# Fitting a helical minibinder to a surface of arginines and tyrosines

Arginine and tyrosine pose a double problem for a binder, because each carries a polar tip that needs water or a partner, and a stretch of carbon that benefits from burial. Both crowd this site on a bacterial DUF2493 domain-containing protein, where a helix bearing tyrosines lies beside loops bearing arginines.

Target sequence: MRVAIVGSRDRKDREAVAAAVRALPSGTVVVSGGCDGPDIWAAETARECGLEVVEHLPDLTGCRRRHEYTEAYYARNRVVAADCDQMIAFVNQARKGGTEYTIKQALKAGKPVQIM

Starting minibinder, 93 residues long: GESLEELLARNAREDEEAFERVRAAGSAGLAEEIAQVLFESIIEMFDENDPSARQKRRMTRQIGRAVMEDAGVSPELQRQAMRLLVRKVRAHQ

All structures and effects on binding described here were predicted by a model, and none was measured at the bench.

At the start, the binder's first helix laid leucines against target Thr70 and Tyr74 and presented acidic groups to target Arg66. Its second helix and the following loop reached target Tyr73 and Arg9, while its third helix ran past target Tyr69 to Arg64 and Arg65. Each mutant of the binder was made from the running best and compared with it.

## Glutamine 55 to methionine

This edit in the third helix left predicted affinity about the same. Binder Gln55 had hydrogen-bonded to target Tyr73, whereas methionine only brushed that residue and target Leu60. The bond appeared dispensable here, although a new one from binder Asp15 to the target Arg66 backbone may have compensated. The starting design remained the running best.

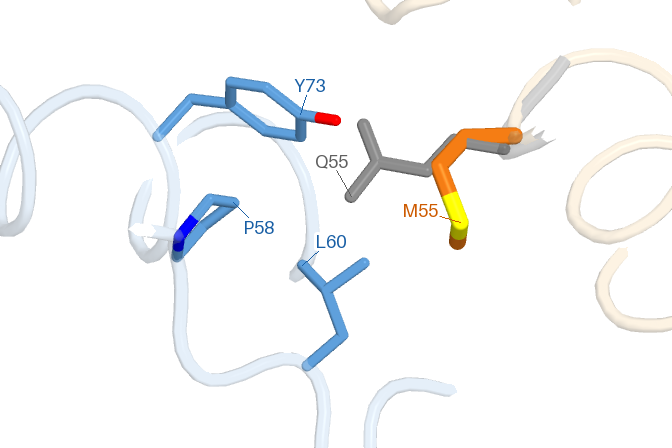
Glutamine 55 to methionine, with the old side chain in gray, the new one in orange, and target Pro58, Leu60 and Tyr73 in blue. Each close-up shows one of several predicted models, with close polar atoms joined by dashes; some don't hold up in repeat predictions, and the text doesn't count them.

## Asparagine 11 to arginine, aspartate 15 to asparagine and glutamine 62 to arginine

Predicted affinity fell sharply with these edits, and they were dropped. The original residues had hydrogen-bonded to target Thr70, His67 and Tyr69, respectively, and binder Asp15 had also paired with target Arg66. The mutant could not be placed reliably. Adding positive charge against an arginine-rich surface may have caused repulsion.

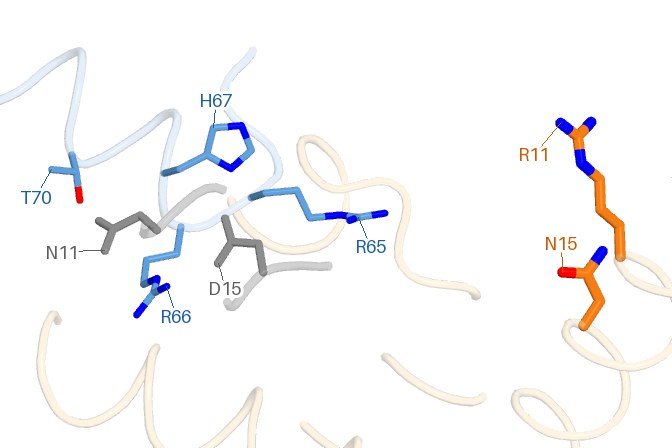
Asparagine 11 to arginine and aspartate 15 to asparagine, overlaid on the earlier pose near target Arg66, His67 and Thr70.

## Serine 41 to alanine, aspartate 50 to asparagine and isoleucine 63 to proline

This mutant outperformed the starting design in silico and became the running best. In the binder's loop, Asn50 gave up the salt bridge to target Arg9 but hydrogen-bonded to the target Asp36 backbone. Binder Ala41 still grazed target Arg66, and Pro63, despite proline's tendency to disturb helices, still rested on target Tyr69. Elsewhere, binder Arg58 gained a hold on target Leu60, while binder Asn49 lost its bond to target Thr70. No single edit could be credited.

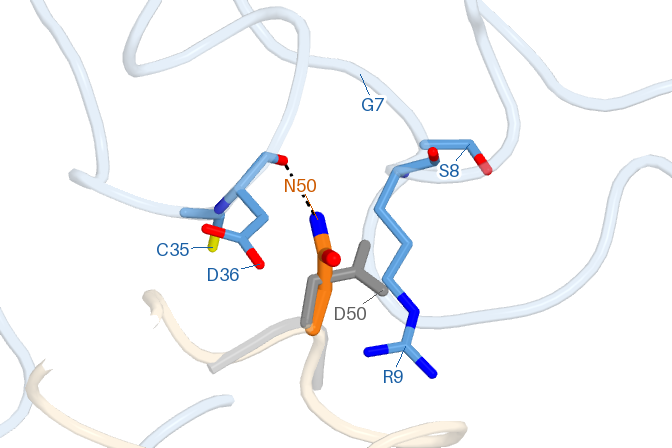
Aspartate 50 to asparagine beside target Arg9, Cys35 and Asp36.

## Asparagine 11 to serine, aspartate 15 to asparagine and glutamate 44 to aspartate

The predicted effect was strongly negative, so the mutant was discarded. Binder Ser11 bonded to target Arg66 in place of Thr70, binder Asn15 lost the hydrogen bonds to target Arg66 and His67, and binder Asp44 made no salt bridge with target Arg66. The shorter side chains at 11 and 44 probably lacked the reach for their former partners.

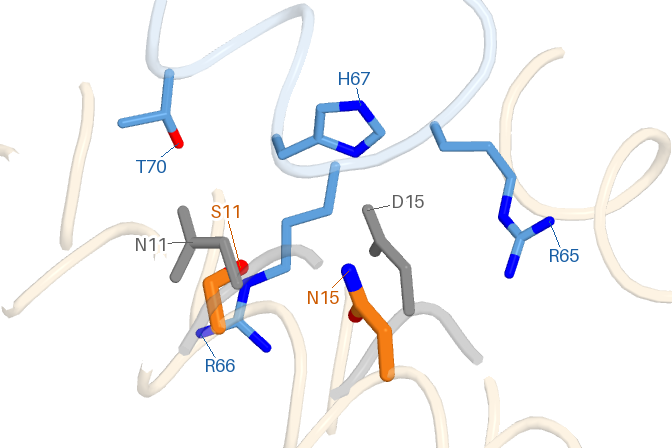
Aspartate 15 to asparagine and asparagine 11 to serine near target Arg66, His67 and Thr70.

## Arginine 10 to lysine

Predicted affinity hardly moved with this first-helix edit, which was not kept. Binder Arg10 had lain near the like charge of target Arg66, while lysine made no lasting contact. Any repulsion relieved was presumably small.

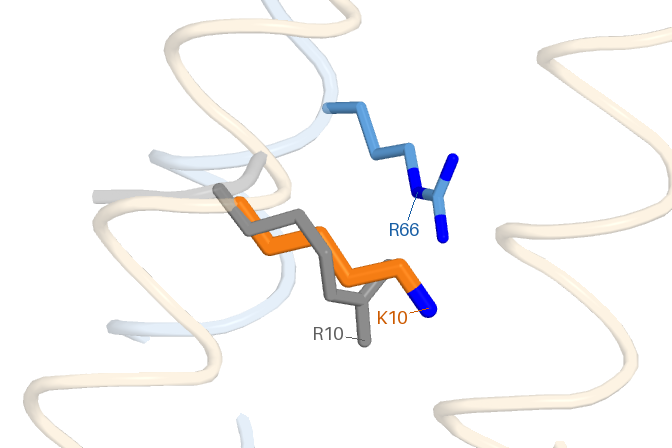
Arginine 10 to lysine, shown with target Arg66.

## Proline 51 to histidine, alanine 53 to asparagine and proline 63 to aspartate

These edits were predicted to weaken binding greatly and were set aside. Binder His51 and Asp63 gained hydrogen bonds to target Tyr73 and Tyr69, respectively, while position 53 stayed off the interface. However, binder Gln55 lost its bond to target Tyr73, and binder Arg58 left target Leu60. The new bonds may not have repaid those losses or the cost of stripping water from a carboxylate.

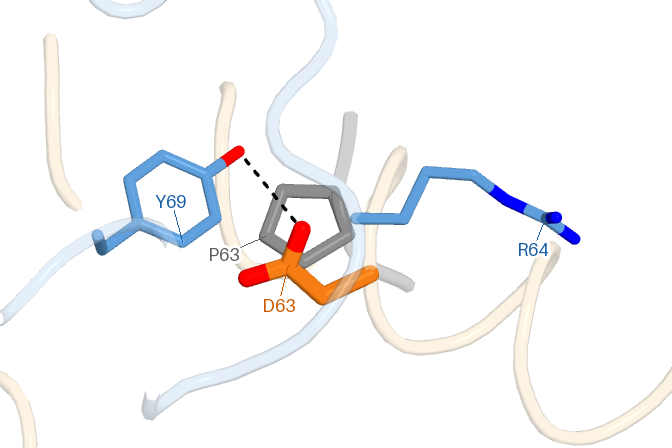
Proline 63 to aspartate beside target Arg64 and Tyr69.

## Glutamate 14 to aspartate, asparagine 49 to lysine and aspartate 70 to phenylalanine

Predicted affinity was far lower, and the running best stood. Binder Glu14 had formed a salt bridge with target Arg66, binder Asp70 had paired with target Arg64 and Arg65, and binder Asn49 had touched target Tyr73. No dependable pose emerged, so poorer charge matching was only a possible explanation.

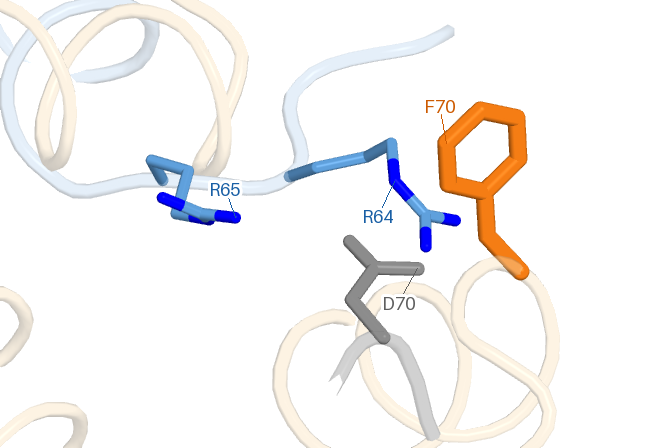
Aspartate 70 to phenylalanine, overlaid on the earlier pose near target Arg64 and Arg65.

## Aspartate 15 to lysine, alanine 53 to threonine and aspartate 70 to asparagine

The mutant underperformed badly in silico and was rejected. Its placement was uncertain, but it had removed acids facing the target's stretch from Arg64 to His67 and introduced a cation there. That seemed a likelier cause than the edit at binder position 53, which had lacked a steady partner.

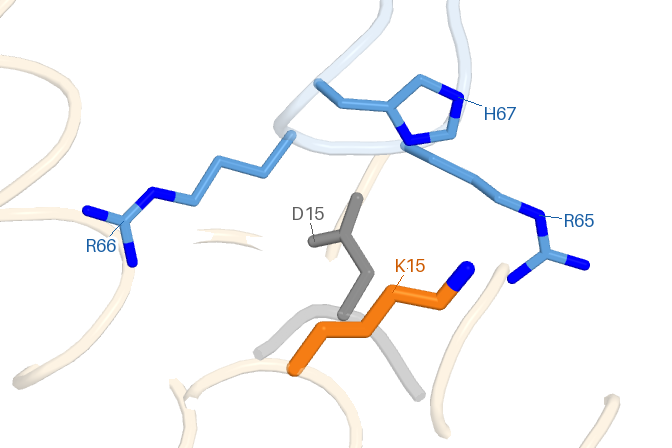
Aspartate 15 to lysine, shown with target Arg65, Arg66 and His67.

## Aspartate 15 to glutamate, asparagine 49 to leucine and valine 67 to isoleucine

Together these edits had a roughly neutral predicted effect and were not carried forward. Binder Glu15 gained a salt bridge to target Arg65 but lost the hydrogen bonding to His67. Binder Leu49 extended its packing from target Tyr73 to Tyr69 and Thr70, and binder Ile67, like valine, only skimmed target Arg65. Gains and losses may have cancelled.

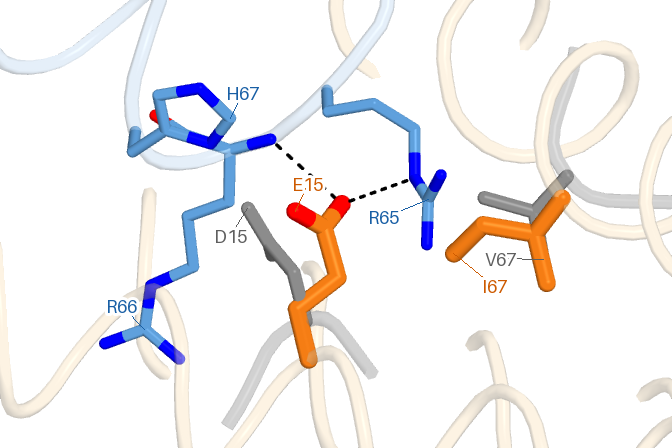
Aspartate 15 to glutamate and valine 67 to isoleucine near target Arg65, Arg66 and His67.

## Aspartate 15 to histidine

Predicted affinity rose with this single edit, giving a new running best. Histidine lay against target Arg65 and kept the hydrogen bond to the Arg66 backbone, though not those to His67. Binder Leu8, Gln55 and Gln62 gained contacts with target His67, Pro58 and Leu60, respectively, while binder Asp70 lost its salt bridge to target Arg65 and binder Arg58 its bond to target Leu60. Position 15 evidently did not require an acid, perhaps because a flat polar ring can both cover an arginine and bond to backbone.

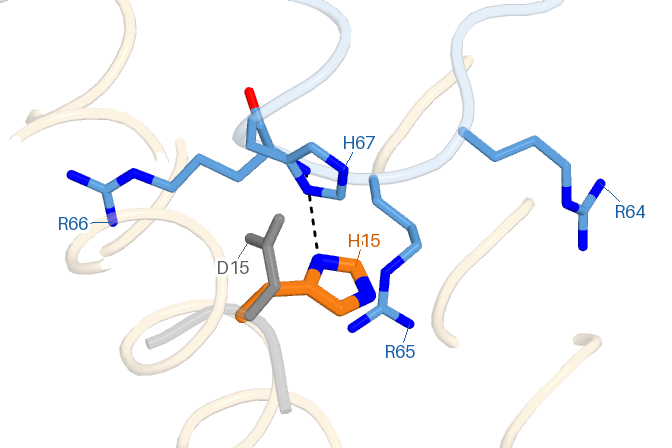
Aspartate 15 to histidine beside target Arg64, Arg65, Arg66 and His67.

## Asparagine 49 to alanine, glutamine 62 to phenylalanine and proline 63 to glutamate

A large fall in predicted affinity ruled this mutant out. Binder Gln62 had hydrogen-bonded to target Tyr69 and the backbone of Leu60 and Cys63, whereas phenylalanine, with no polar group, scarcely met the tyrosine. Binder Ala49 and Glu63 kept their packing partners, but binder Met59 left target Leu60. Losing the glutamine's network was a plausible cause, although it was not isolated.

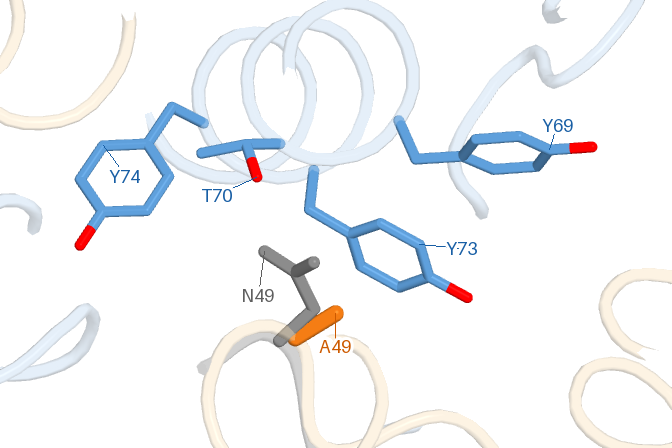
Asparagine 49 to alanine near target Tyr69, Thr70, Tyr73 and Tyr74.

## Asparagine 11 to leucine

This edit alone was predicted to weaken binding severely and was not retained. Binder Asn11 had nestled against target Arg66 and His67 and hydrogen-bonded to Thr70. Leucine, similar in size but nonpolar, held no steady contact. Binder Leu4 also lost target Tyr74 and Tyr101, and binder Leu7 lost target Thr70, suggesting that the amide helped seat the first helix.

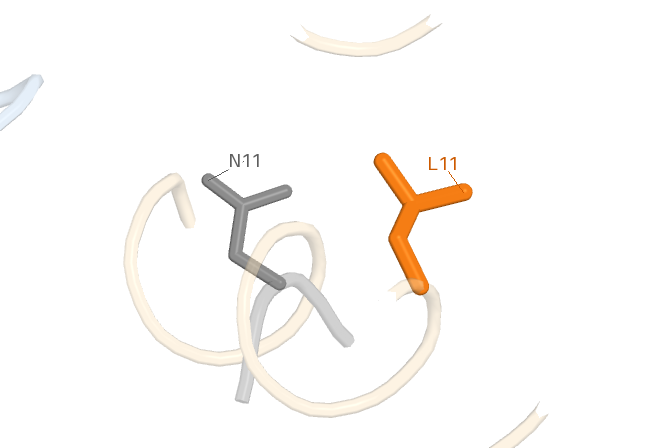
Asparagine 11 to leucine, with the old binder overlaid on the new pose and no target residue near enough to draw.

## Asparagine 50 to aspartate, glutamine 55 to isoleucine and glutamine 62 to methionine

The combination had much lower predicted affinity and was abandoned. No trustworthy pose was available to explain it. Aspartate restored the starting loop residue, but the nonpolar replacements could not reproduce the glutamines' hydrogen bonds to target Tyr73, Tyr69 and the neighboring loop, which may have loosened the binder's third helix.

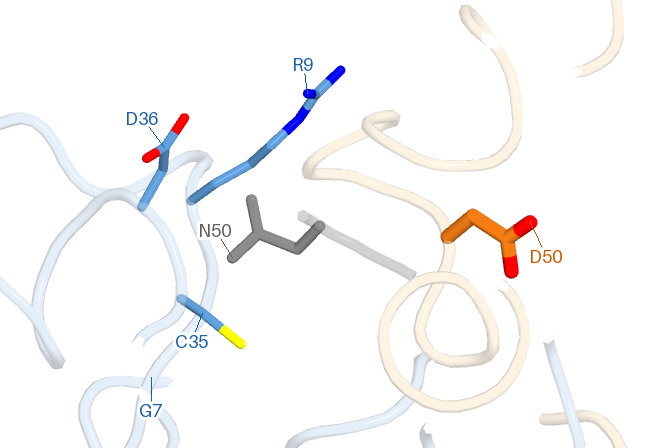
Asparagine 50 to aspartate, overlaid on the earlier pose near target Arg9, Cys35 and Asp36.

## Asparagine 50 to aspartate

By itself, this edit left predicted affinity essentially unchanged, and the running best kept asparagine. Binder Asp50 regained the salt bridge to target Arg9, while binder Gln62 lost its bonds to target Leu60 and Tyr69. The neutral result implicated the glutamine edits, alone or in combination with this one, in the preceding decline.

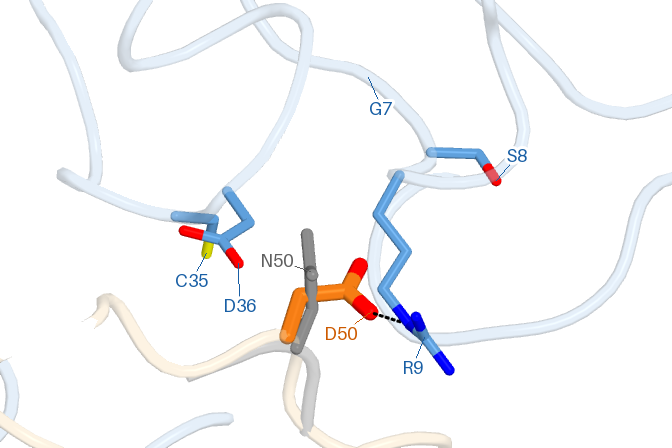
Asparagine 50 to aspartate beside target Ser8, Arg9, Cys35 and Asp36.

## Asparagine 11 to glutamine, serine 52 to threonine and glutamine 55 to asparagine

These edits underperformed in silico and were left behind. Binder Gln11 preserved the hydrogen bond to target Thr70, and binder Thr52 remained peripheral, but the shorter Asn55 touched target Leu60 and no longer bonded to Tyr73. Binder His15 and Gln62 also lost bonds to the backbone of target Arg66 and Leu60, respectively. Side-chain length appeared to matter even with the amides preserved.

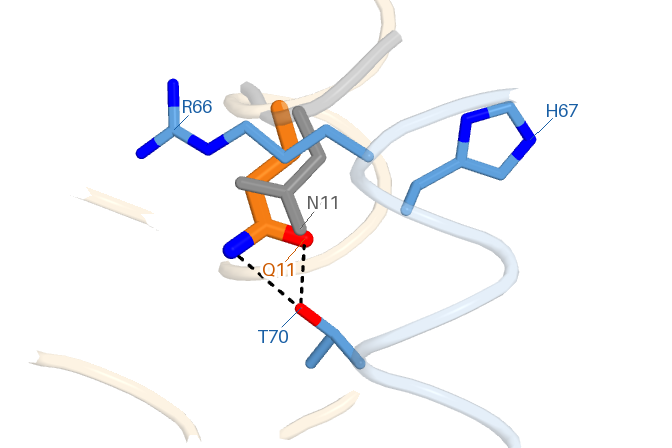
Asparagine 11 to glutamine near target Arg66, His67 and Thr70.

## Asparagine 49 to leucine, asparagine 50 to aspartate and proline 63 to tyrosine

This set was predicted to strengthen binding, and the mutant became the running best. Binder Leu49 spread across target Tyr69, Thr70 and Tyr73, and binder Asp50 engaged both the charge and the backbone of target Arg9. Binder Tyr63 lay against target Arg66 and Tyr69, with its backbone hydrogen-bonded to the latter, while binder Glu69 gained a salt bridge to target Arg64.

Leu49 and Asp50 had each appeared in neutral mutants, so the broad ring of Tyr63 was an attractive explanation. The three edits could equally have depended on one another.

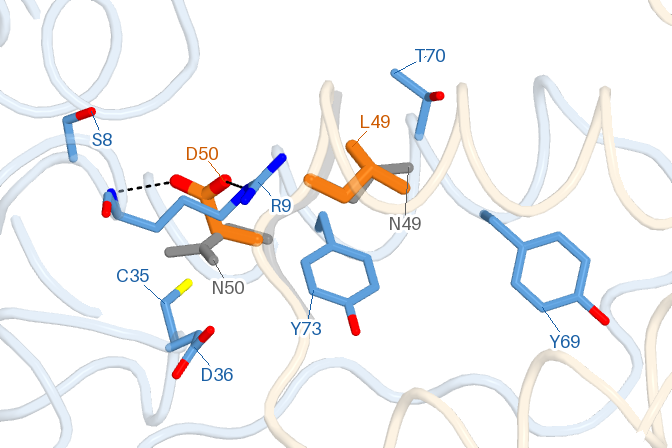
Asparagine 50 to aspartate and asparagine 49 to leucine with target Arg9, Asp36, Tyr69, Thr70 and Tyr73.

## Alanine 41 to glutamate

Predicted affinity held level after this second-helix edit, so alanine stayed. Glutamate formed a salt bridge with target Arg66, which alanine had hardly reached. Binder Glu14, Glu44 and Glu48 already paired with that arginine, and another acid probably had little to add.

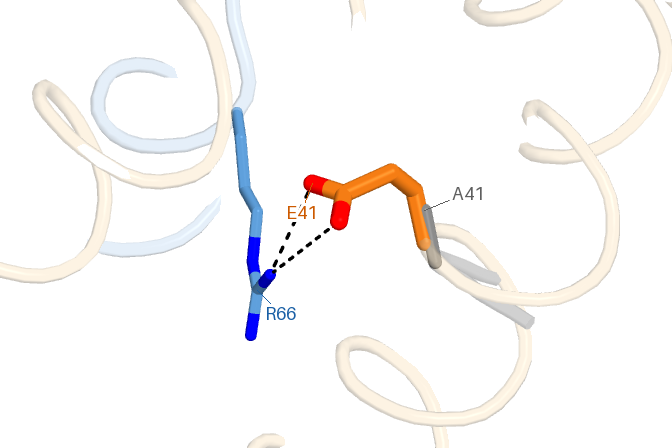
Alanine 41 to glutamate beside target Arg66.

## Leucine 8 to glutamate

Predicted affinity fell steeply, and the edit was discarded. Binder Leu8 had fitted against target His67, Thr70 and Glu71, whereas glutamate found no stable partner. Binder Leu4 and Leu7 lost packing too. Replacing a hydrophobic side chain with a negative charge near target Glu71 probably displaced this end of the helix.

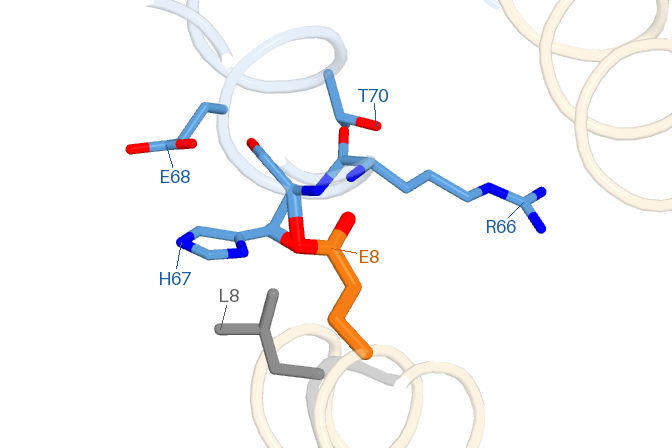
Leucine 8 to glutamate, with the old binder overlaid on the new pose near target Arg66, His67, Glu68 and Thr70.

## Leucine 8 to phenylalanine, glutamate 16 to leucine and proline 51 to leucine

The predicted effect was heavily negative, leaving the running best in place. Binder Glu16 had only grazed target Arg65, as binder Pro51 had target Asp36 and Tyr73. Phenylalanine may have been too bulky for the space Leu8 occupied, but without a reliable pose the cause remained unresolved.

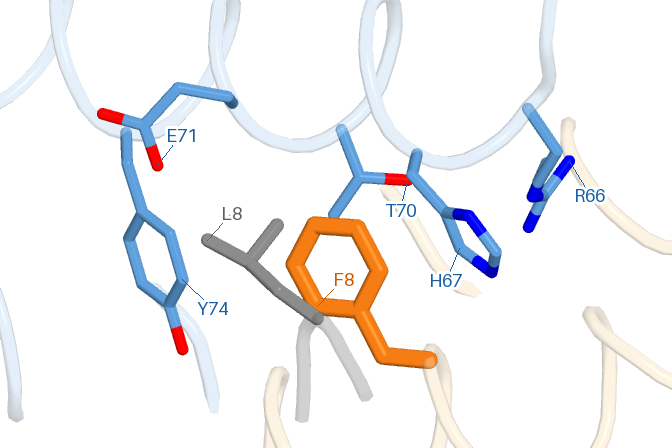
Leucine 8 to phenylalanine, shown with target His67, Thr70, Glu71 and Tyr74.

## The final design and what the target favors

The best design overall had far higher predicted affinity than the start. It carried aspartate 15 to histidine, serine 41 to alanine, asparagine 49 to leucine and isoleucine 63 to tyrosine, with position 50 returned to aspartate. Its interface was modelled with confidence.

Final sequence: GESLEELLARNAREHEEAFERVRAAGSAGLAEEIAQVLFEAIIEMFDELDPSARQKRRMTRQYGRAVMEDAGVSPELQRQAMRLLVRKVRAHQ

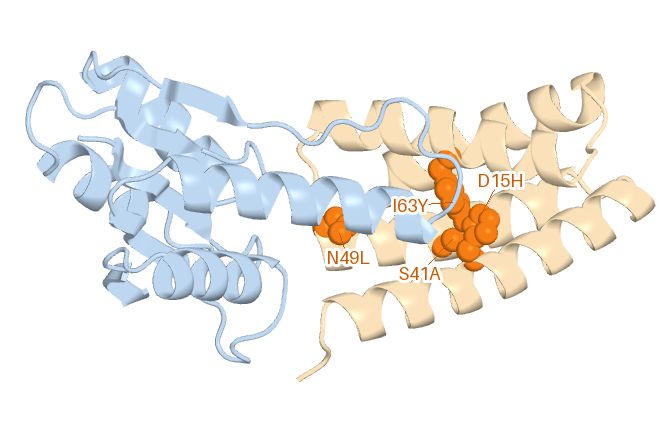
The final complex, with the target in pale blue, the binder in pale orange and the side chains that differ from the start as orange spheres.

On the binder's first helix, the predictions favored leucines against the target surface around Thr70 and Tyr74, and a short amide bonded to target Thr70. Single edits gave the clearest support to binder Leu8 and Asn11, and to His15 against target Arg65. Evidence from combined edits favored binder Leu49 and Tyr63 around target Tyr69, and glutamines at 55 and 62 to reach the target's tyrosines and loop backbone. Binder position 50 accepted either aspartate or asparagine beside target Arg9.

Acids at binder positions 14, 44 and 70 matched the target's arginines, but an extra salt bridge to target Arg66 brought no predicted gain. The predictions disfavored an acid at binder position 8 and a nonpolar residue at 11, along with combinations that added positive charge, put an acid at 63 or removed the amide at 62. Overall, they favored covering the carbon surfaces of the target's arginines and tyrosines while preserving the hydrogen bonds that appeared to hold each helix in place.